Student: The target is a DUF1858 domain-containing protein from Bacillota: MHKKIDLDDSVYKLCTLHPELKAVMKDAGFQNITKPGMLETAGRIMTIPKGARMMQIEWNHVLDILKAHGFDPVWKGEKQ

The starting antibody Fv is: VH: QITLKESGPTLVKPTQTLTLTCTVSGFSLELYFIHWIRQPPGKALEWLGVIITDRIKAYNAAFMSRLTITKDNSKNQVVLTMNNMDPVDTATYYCARSRLSGWDFDYWGQGTLVTVSS VL: DIQMTQSPSSLSASVGDRVTITCKASQDIDFWLAWYQQKPGKAPKLLIYDASNRATGVPDRFSGSGYGTDFTFTISSLQPEDIATYFCQQDKKFPLTFGQGTKLEIK

This is the structural model for those sequences.
Amino acid sequence: MHKKIDLDDSVYKLCTLHPELKAVMKDAGFQNITKPGMLETAGRIMTIPKGARMMQIEWNHVLDILKAHGFDPVWKGEKQ
Amino acid sequence: QITLKESGPTLVKPTQTLTLTCTVSGFSLELYFIHWIRQPPGKALEWLGVIITDRIKAYNAAFMSRLTITKDNSKNQVVLTMNNMDPVDTATYYCARSRLSGWDFDYWGQGTLVTVSS
Amino acid sequence: DIQMTQSPSSLSASVGDRVTITCKASQDIDFWLAWYQQKPGKAPKLLIYDASNRATGVPDRFSGSGYGTDFTFTISSLQPEDIATYFCQQDKKFPLTFGQGTKLEIK
């Protein structure tokens, strides 16, 4: 069973909805996510796709790690 | 209605400091990032930098020694300061908002032409 | 820095023509590529983001495709109001960088 995460939601919102996601994102390369105060400040306005590029983490690596830990990343409002 | 508007001097002398203010409306600076981008006459756009929080910013290395970007969420303002202006810095200066999940720009100010004349 | 190179630099076409503009990145940018329209004296307008997604309110005649380093922007049937300069932007890596633009004219 995969937990859907909306890639347009802030990192703060996602980690509030899924407390285990914080550790998963650190494993993916978001090293500062566990620093005290980071989620409550930068995390409120940052999204996973923007953060991955800012931190120079390959997008497919982020997707692979998220999926391996039972998450289903989706683009809310994405059109086909 | 989402708007961004650049304000400040349109003429500066070489060596002077440029200060431009971007005033935004229709969205919260707590939810969206504002960038500064300039366009020299007849040339490609150049990204100058972005402010994320008071302590977290990213600047284009080509301008980094001369740039400061600050913001005041309560005033809906983002301020660009660029030191030691030179005639080659003559350009139209834009502020722009990036999309939630991209670093591309969905809303732009109308731009302000800044002329640096000796 | 990632350099963005567009082809052609200028283009003249008739109303109703299919117009194609290309953009090449100096290194792999996945699908992190946007296209803009800029009319004289105006700010750029976002047309396409993430290589192929149309921004809100952008007519269906505008499209984009590509992955990696080679990207294509297409106007399927040129309209008189499409006279503008078009340029690409990579948004994979800071500093964000822009193509030099393609000036589109109607003959």

Tutor: Every structure and binding outcome here comes from computation rather than experiment.

Student: With each chain numbered sequentially, how does the light-chain variant L:F31V stack up against the starting design?

Tutor: Far behind it in predicted binding. L:Phe31, in CDR-L1, rests against target Trp59, and with valine there is no reliable model of the complex. The short, branched side chain probably cannot reach across the tryptophan as a phenyl ring does.

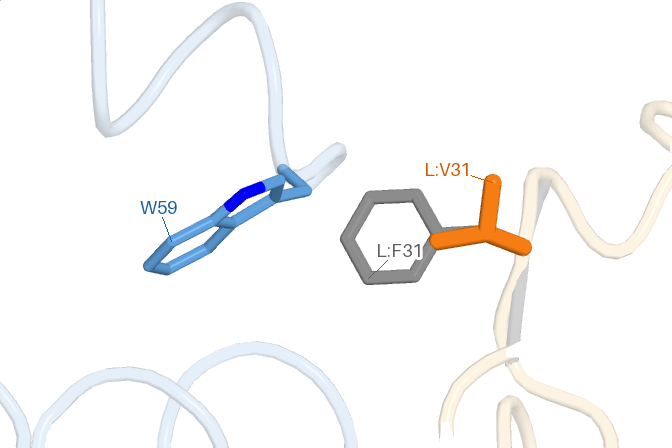
L:F31V is laid onto the starting pose beside target Trp59, with the old side chain gray, the new one orange and the target blue. Throughout, dashed lines are the polar contacts of just the one model drawn; the text counts only contacts that most of the models share.

Student: Would H:S98Q, in the heavy chain, be a step backward?

Tutor: Yes, predicted binding worsens sharply. H:Ser98, in CDR-H3, hydrogen-bonds to target Lys50. Glutamine can form hydrogen bonds too, yet this variant finds no convincing placement on the target. Its polar end may extend too far to meet the lysine.

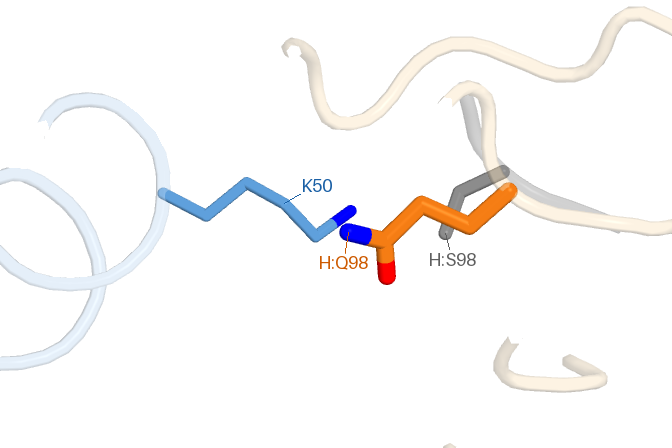
H:S98Q is shown on the starting pose with target Lys50.

Student: Is H:S98Y a gain-of-affinity change?

Tutor: No, it greatly reduces predicted affinity. Tyrosine keeps a hydroxyl, but carries it at the end of a large, rigid ring. The binding geometry becomes uncertain, plausibly because that ring cannot fit where serine meets target Lys50.

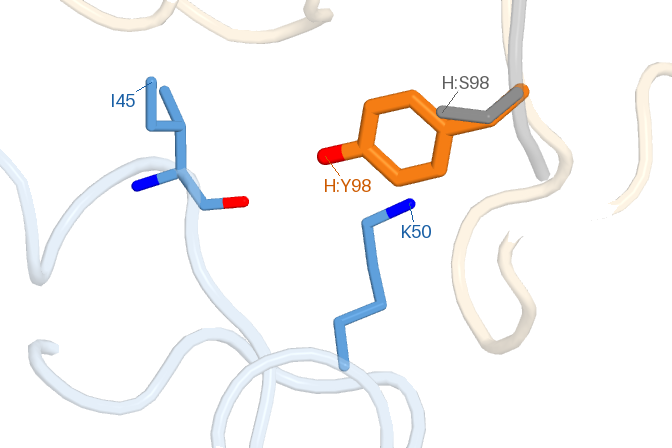
H:S98Y is overlaid on the starting pose near target Ile45 and Lys50.

Student: Would H:S98D tighten or loosen the grip on the target?

Tutor: Tighten it, according to the predictions. The hydrogen bond to target Lys50 becomes a salt bridge. Aspartate is more compact than glutamine or tyrosine and complements the lysine's positive charge, which likely explains the difference. This variant becomes the current lead.

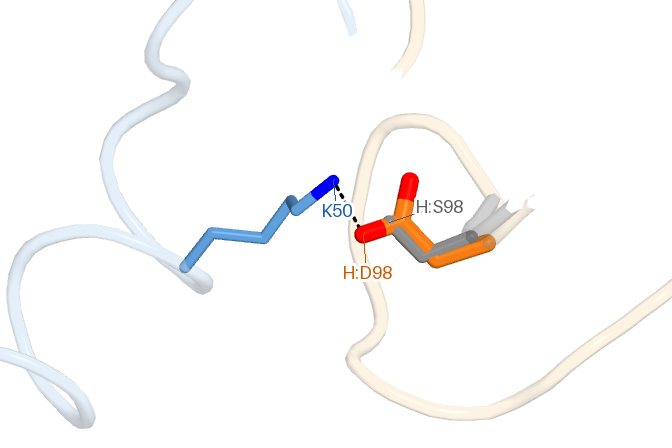
H:S98D appears next to target Lys50.

Student: Is H:S101G an improvement over the current lead?

Tutor: No, it is predicted to be a large step backward. H:Ser101, in CDR-H3, hydrogen-bonds to target Asp8 and the backbone of Leu7, nestles against target Pro49 and Trp75, and bonds to target Arg53 through its own backbone. Glycine leaves no dependable pose. Losing the hydroxyl and making the loop more flexible could both contribute.

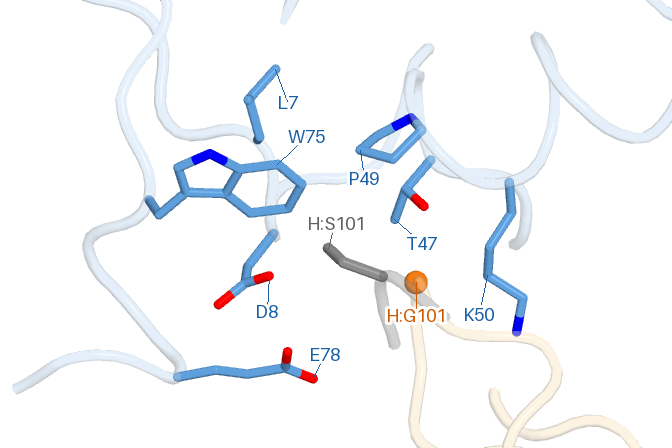
H:S101G is placed on the lead's pose among target residues including Leu7, Asp8, Pro49 and Trp75.

Student: How does H:G102A compare with the current lead on binding?

Tutor: It falls far behind in the predictions. H:Gly102, in CDR-H3, only grazes target Lys50 and Arg53, yet an added methyl group leaves the complex poorly defined. The loop may need glycine's small size or its unusual range of backbone angles.

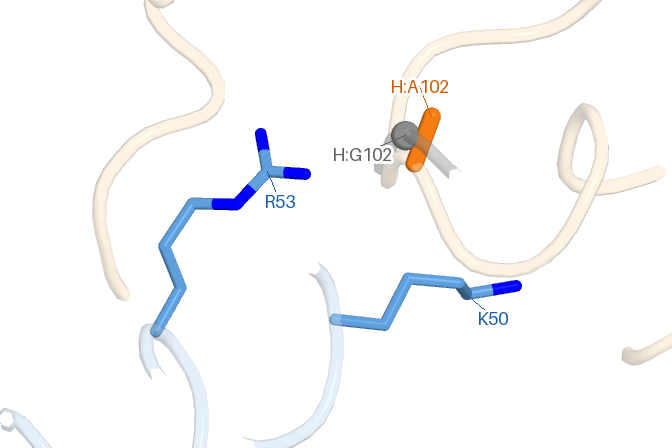
H:G102A is drawn on the lead's pose with target Lys50 and Arg53.

Student: Would H:G102P set this binder back?

Tutor: Yes, modelled binding is much worse. Glycine's close approach to target Lys50 and Arg53 gives way to an uncertain pose. Proline adds bulk and restricts the backbone, so either explanation for alanine could apply here too.

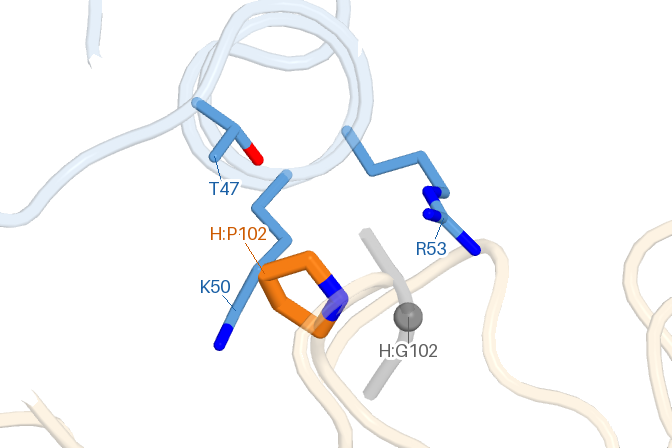
H:G102P is set on the lead's pose near target Thr47, Lys50 and Arg53.

Student: Does H:R99I gain affinity?

Tutor: No, computed affinity drops steeply. In the current lead, H:Arg99 of CDR-H3 lies against target Glu78 and forms a salt bridge with it, while its backbone hydrogen-bonds to target Lys50. Isoleucine yields no trustworthy complex. It lacks the charge, and its branching near the backbone may also distort the loop.

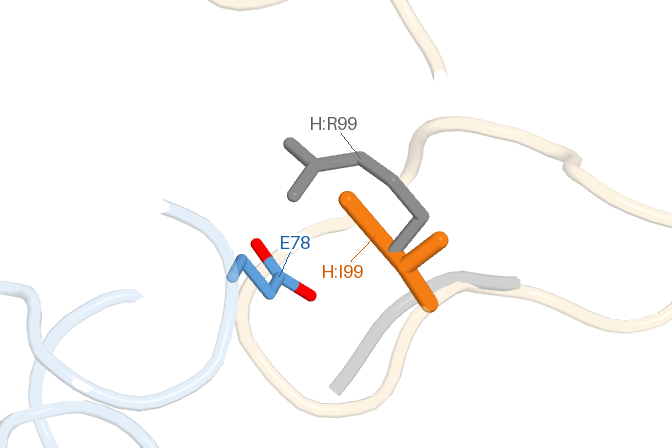
H:R99I is overlaid on the lead's pose beside target Glu78.

Student: Would L:K92Y strengthen or weaken the hold on the target?

Tutor: It is expected to weaken it greatly. L:Lys92, in CDR-L3, makes a salt bridge with target Glu58, whereas the tyrosine variant has no well-defined binding position. A neutral ring is presumably a poor substitute opposite that acidic side chain.

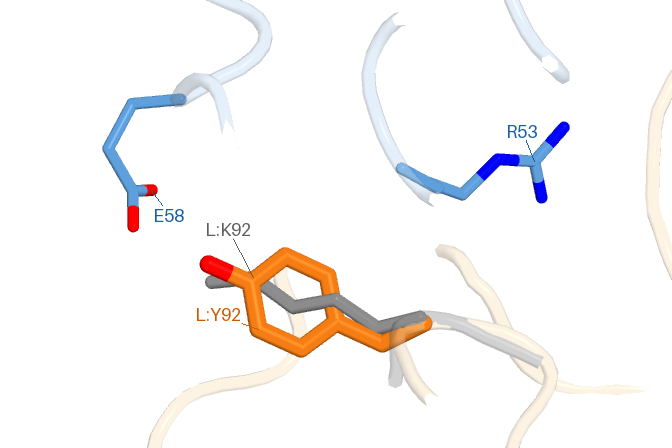
L:K92Y is shown on the lead's pose with target Arg53 and Glu58.

Student: Does H:W103R improve on the current lead?

Tutor: No, it is a major predicted setback. H:Trp103, in CDR-H3, presses against target Met46, Lys50, Arg53 and Met54 and hydrogen-bonds to that lysine's backbone. No credible pose emerges with arginine. The broad ring probably suits the methionines and the hydrocarbon stems of the basic residues, while arginine would add positive charge to an already positive patch.

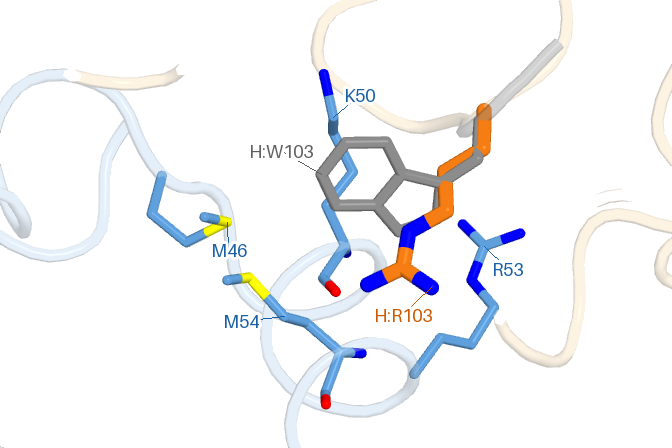
H:W103R is laid onto the lead's pose among target Met46, Lys50, Arg53 and Met54.

Student: Where does H:L31E stand against the current lead?

Tutor: Ahead of it in predicted binding. Leucine and glutamate at this CDR-H1 position both just brush target Ile45. Elsewhere, H:Thr53 gains packing with target Ala42 and H:Leu100 with target Asp8, while H:Ile52 loses its packing with target Ile45 and H:Leu100 its backbone hydrogen bond to target Glu78. These mixed shifts don't clearly explain the gain. The current lead now carries H:S98D and H:L31E.

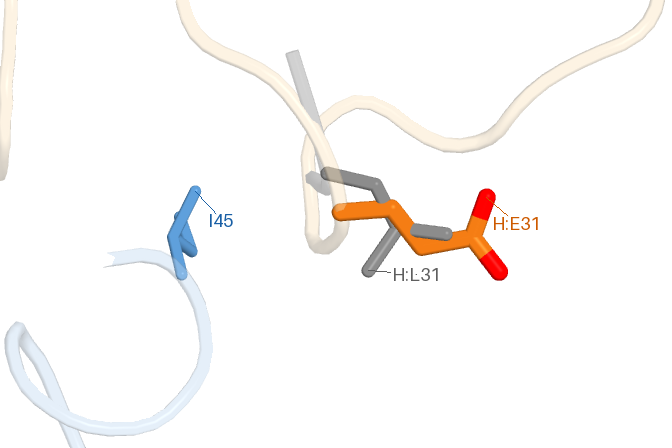
H:L31E appears beside target Ile45.

Student: Would L:D30S be a step backward?

Tutor: No, the prediction is more like standing still. L:Asp30, in CDR-L1, sits near target Glu58, which is also negative, and serine makes no lasting contact. H:Arg99 picks up a salt bridge to target Glu78, and H:Leu100 a backbone hydrogen bond to it, without a net benefit. The apparent repulsion may cost little. The current lead keeps its aspartate.

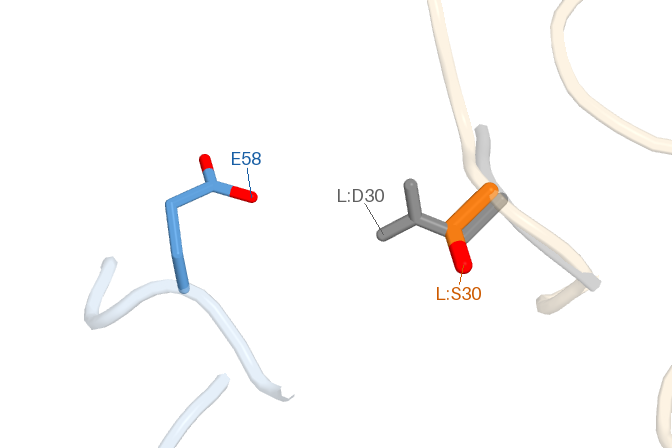
L:D30S is shown with target Glu58.

Student: Is H:G102E an affinity-raising change?

Tutor: No, predicted affinity falls heavily. Glycine skims target Lys50 and Arg53, so an acid might seem a natural partner, but glutamate gives no reliable pose. Taken with alanine and proline, this suggests that space or backbone shape matters more than charge here.

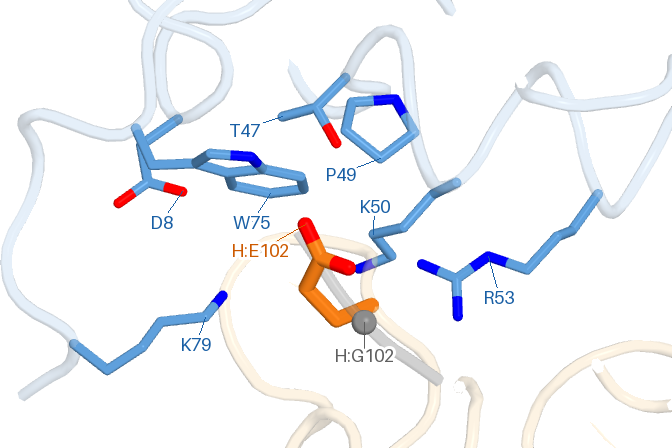
H:G102E is placed on the lead's pose among target residues including Asp8, Lys50, Arg53 and Lys79.

Student: Would H:A58V tighten or loosen the grip?

Tutor: Tighten it, as modelled. H:Ala58, in CDR-H2, has no consistent contact with the target, while valine just reaches target Met54. A little more hydrophobic surface may help, though so faint a contact is only a partial explanation. H:A58V joins H:S98D and H:L31E in the current lead.

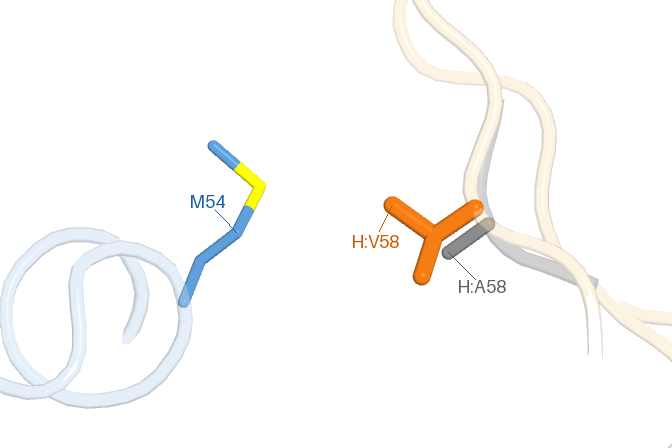
H:A58V is drawn next to target Met54.

Student: Is L:W32Y an improvement over the current lead?

Tutor: No, predicted binding takes a step back. L:Trp32, in CDR-L1, lies against target Arg53 and Trp59, but the smaller tyrosine keeps only the arginine contact. H:Ser101 also loses its hydrogen bonds to target Leu7 and Asp8, and the backbone of H:Leu100 switches from target Thr47 to Lys50. New packing of H:Ile56 with target Asn32 and H:Val58 with target Met54 apparently does not compensate.

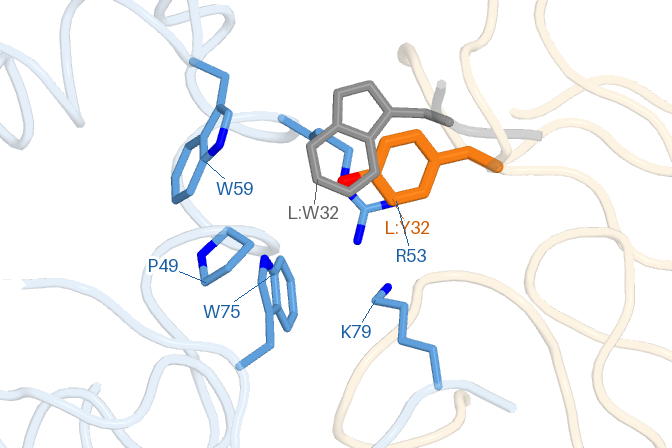
L:W32Y appears with target Pro49, Arg53, Trp59, Trp75 and Lys79.

Student: How does H:D98Q stack up against the current lead?

Tutor: Far behind it, by the computed result. Replacing H:Asp98 removes the charge that pairs with target Lys50, and the pose becomes unreliable. Glutamine also fares much worse than neutral serine here, so its length is probably a problem as well.

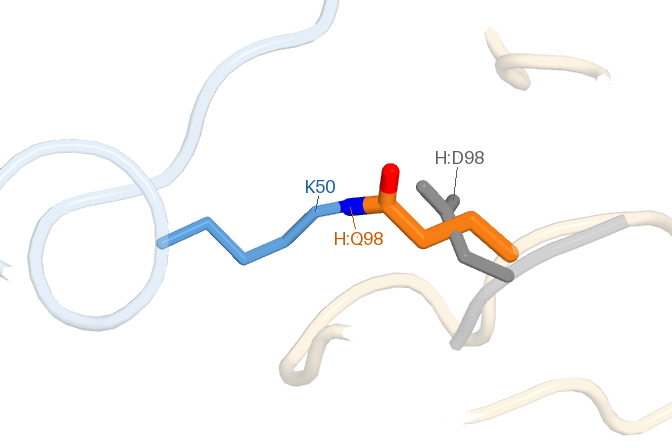
H:D98Q is overlaid on the lead's pose beside target Lys50.

Student: Would L:K92Y be a step backward now that the current lead includes H:L31E and H:A58V?

Tutor: Yes, predicted binding again worsens greatly. The salt bridge from L:Lys92 to target Glu58 is gone, and the binder adopts a different pose, with tyrosine against target Pro36. A loss in both backgrounds suggests that this charge pair helps orient the light chain.

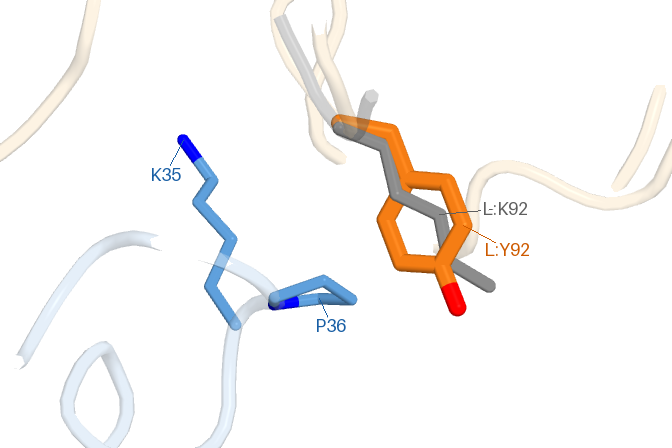
L:K92Y is shown near target Lys35 and Pro36, with the earlier binder laid onto the variant's pose.

Student: Which design comes out best overall?

Tutor: The one combining H:L31E, H:A58V and H:S98D. Its predicted binding is far better than the starting design's, and its interface is modelled with confidence. Its sequence is: VH: QITLKESGPTLVKPTQTLTLTCTVSGFSLEEYFIHWIRQPPGKALEWLGVIITDRIKVYNAAFMSRLTITKDNSKNQVVLTMNNMDPVDTATYYCARDRLSGWDFDYWGQGTLVTVSS VL: DIQMTQSPSSLSASVGDRVTITCKASQDIDFWLAWYQQKPGKAPKLLIYDASNRATGVPDRFSGSGYGTDFTFTISSLQPEDIATYFCQQDKKFPLTFGQGTKLEIK

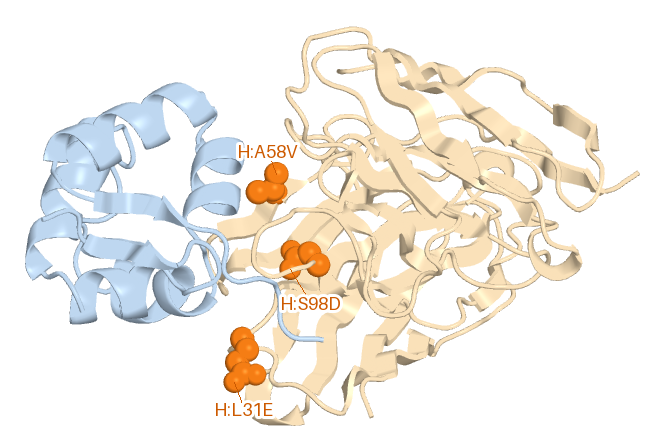
The whole final complex has the target in pale blue, the binder in pale orange, and the H:L31E, H:A58V and H:S98D side chains as orange spheres.

Student: What does this target want from a binder?

Tutor: The predictions favor a closely fitted CDR-H3 around target Lys50 and Arg53. That means a short acid at H:Asp98, a small hydroxyl at H:Ser101, no side chain at H:Gly102 and a broad aromatic ring at H:Trp103. Around it they favor complementary charges, with H:Arg99 facing target Glu78 and L:Lys92 facing target Glu58, and large aromatics at L:Phe31 and L:Trp32 to cover target Trp59. H:Glu31 and H:Val58 are preferred at the margins, for less clear reasons.

The final model also pairs L:Asp91 with target Arg53 and sets H:Phe33, H:Ile52 and L:Phe94 against the hydrophobic surface formed by target Ile45, Met46 and Met54, though no variant tests those binder positions.

The predictions argue against long or bulky replacements for H:Asp98, adding a side chain at H:Gly102, removing that of H:Ser101, putting a positive charge in place of H:Trp103, shrinking the CDR-L1 aromatics, and trading salt bridges for neutral side chains.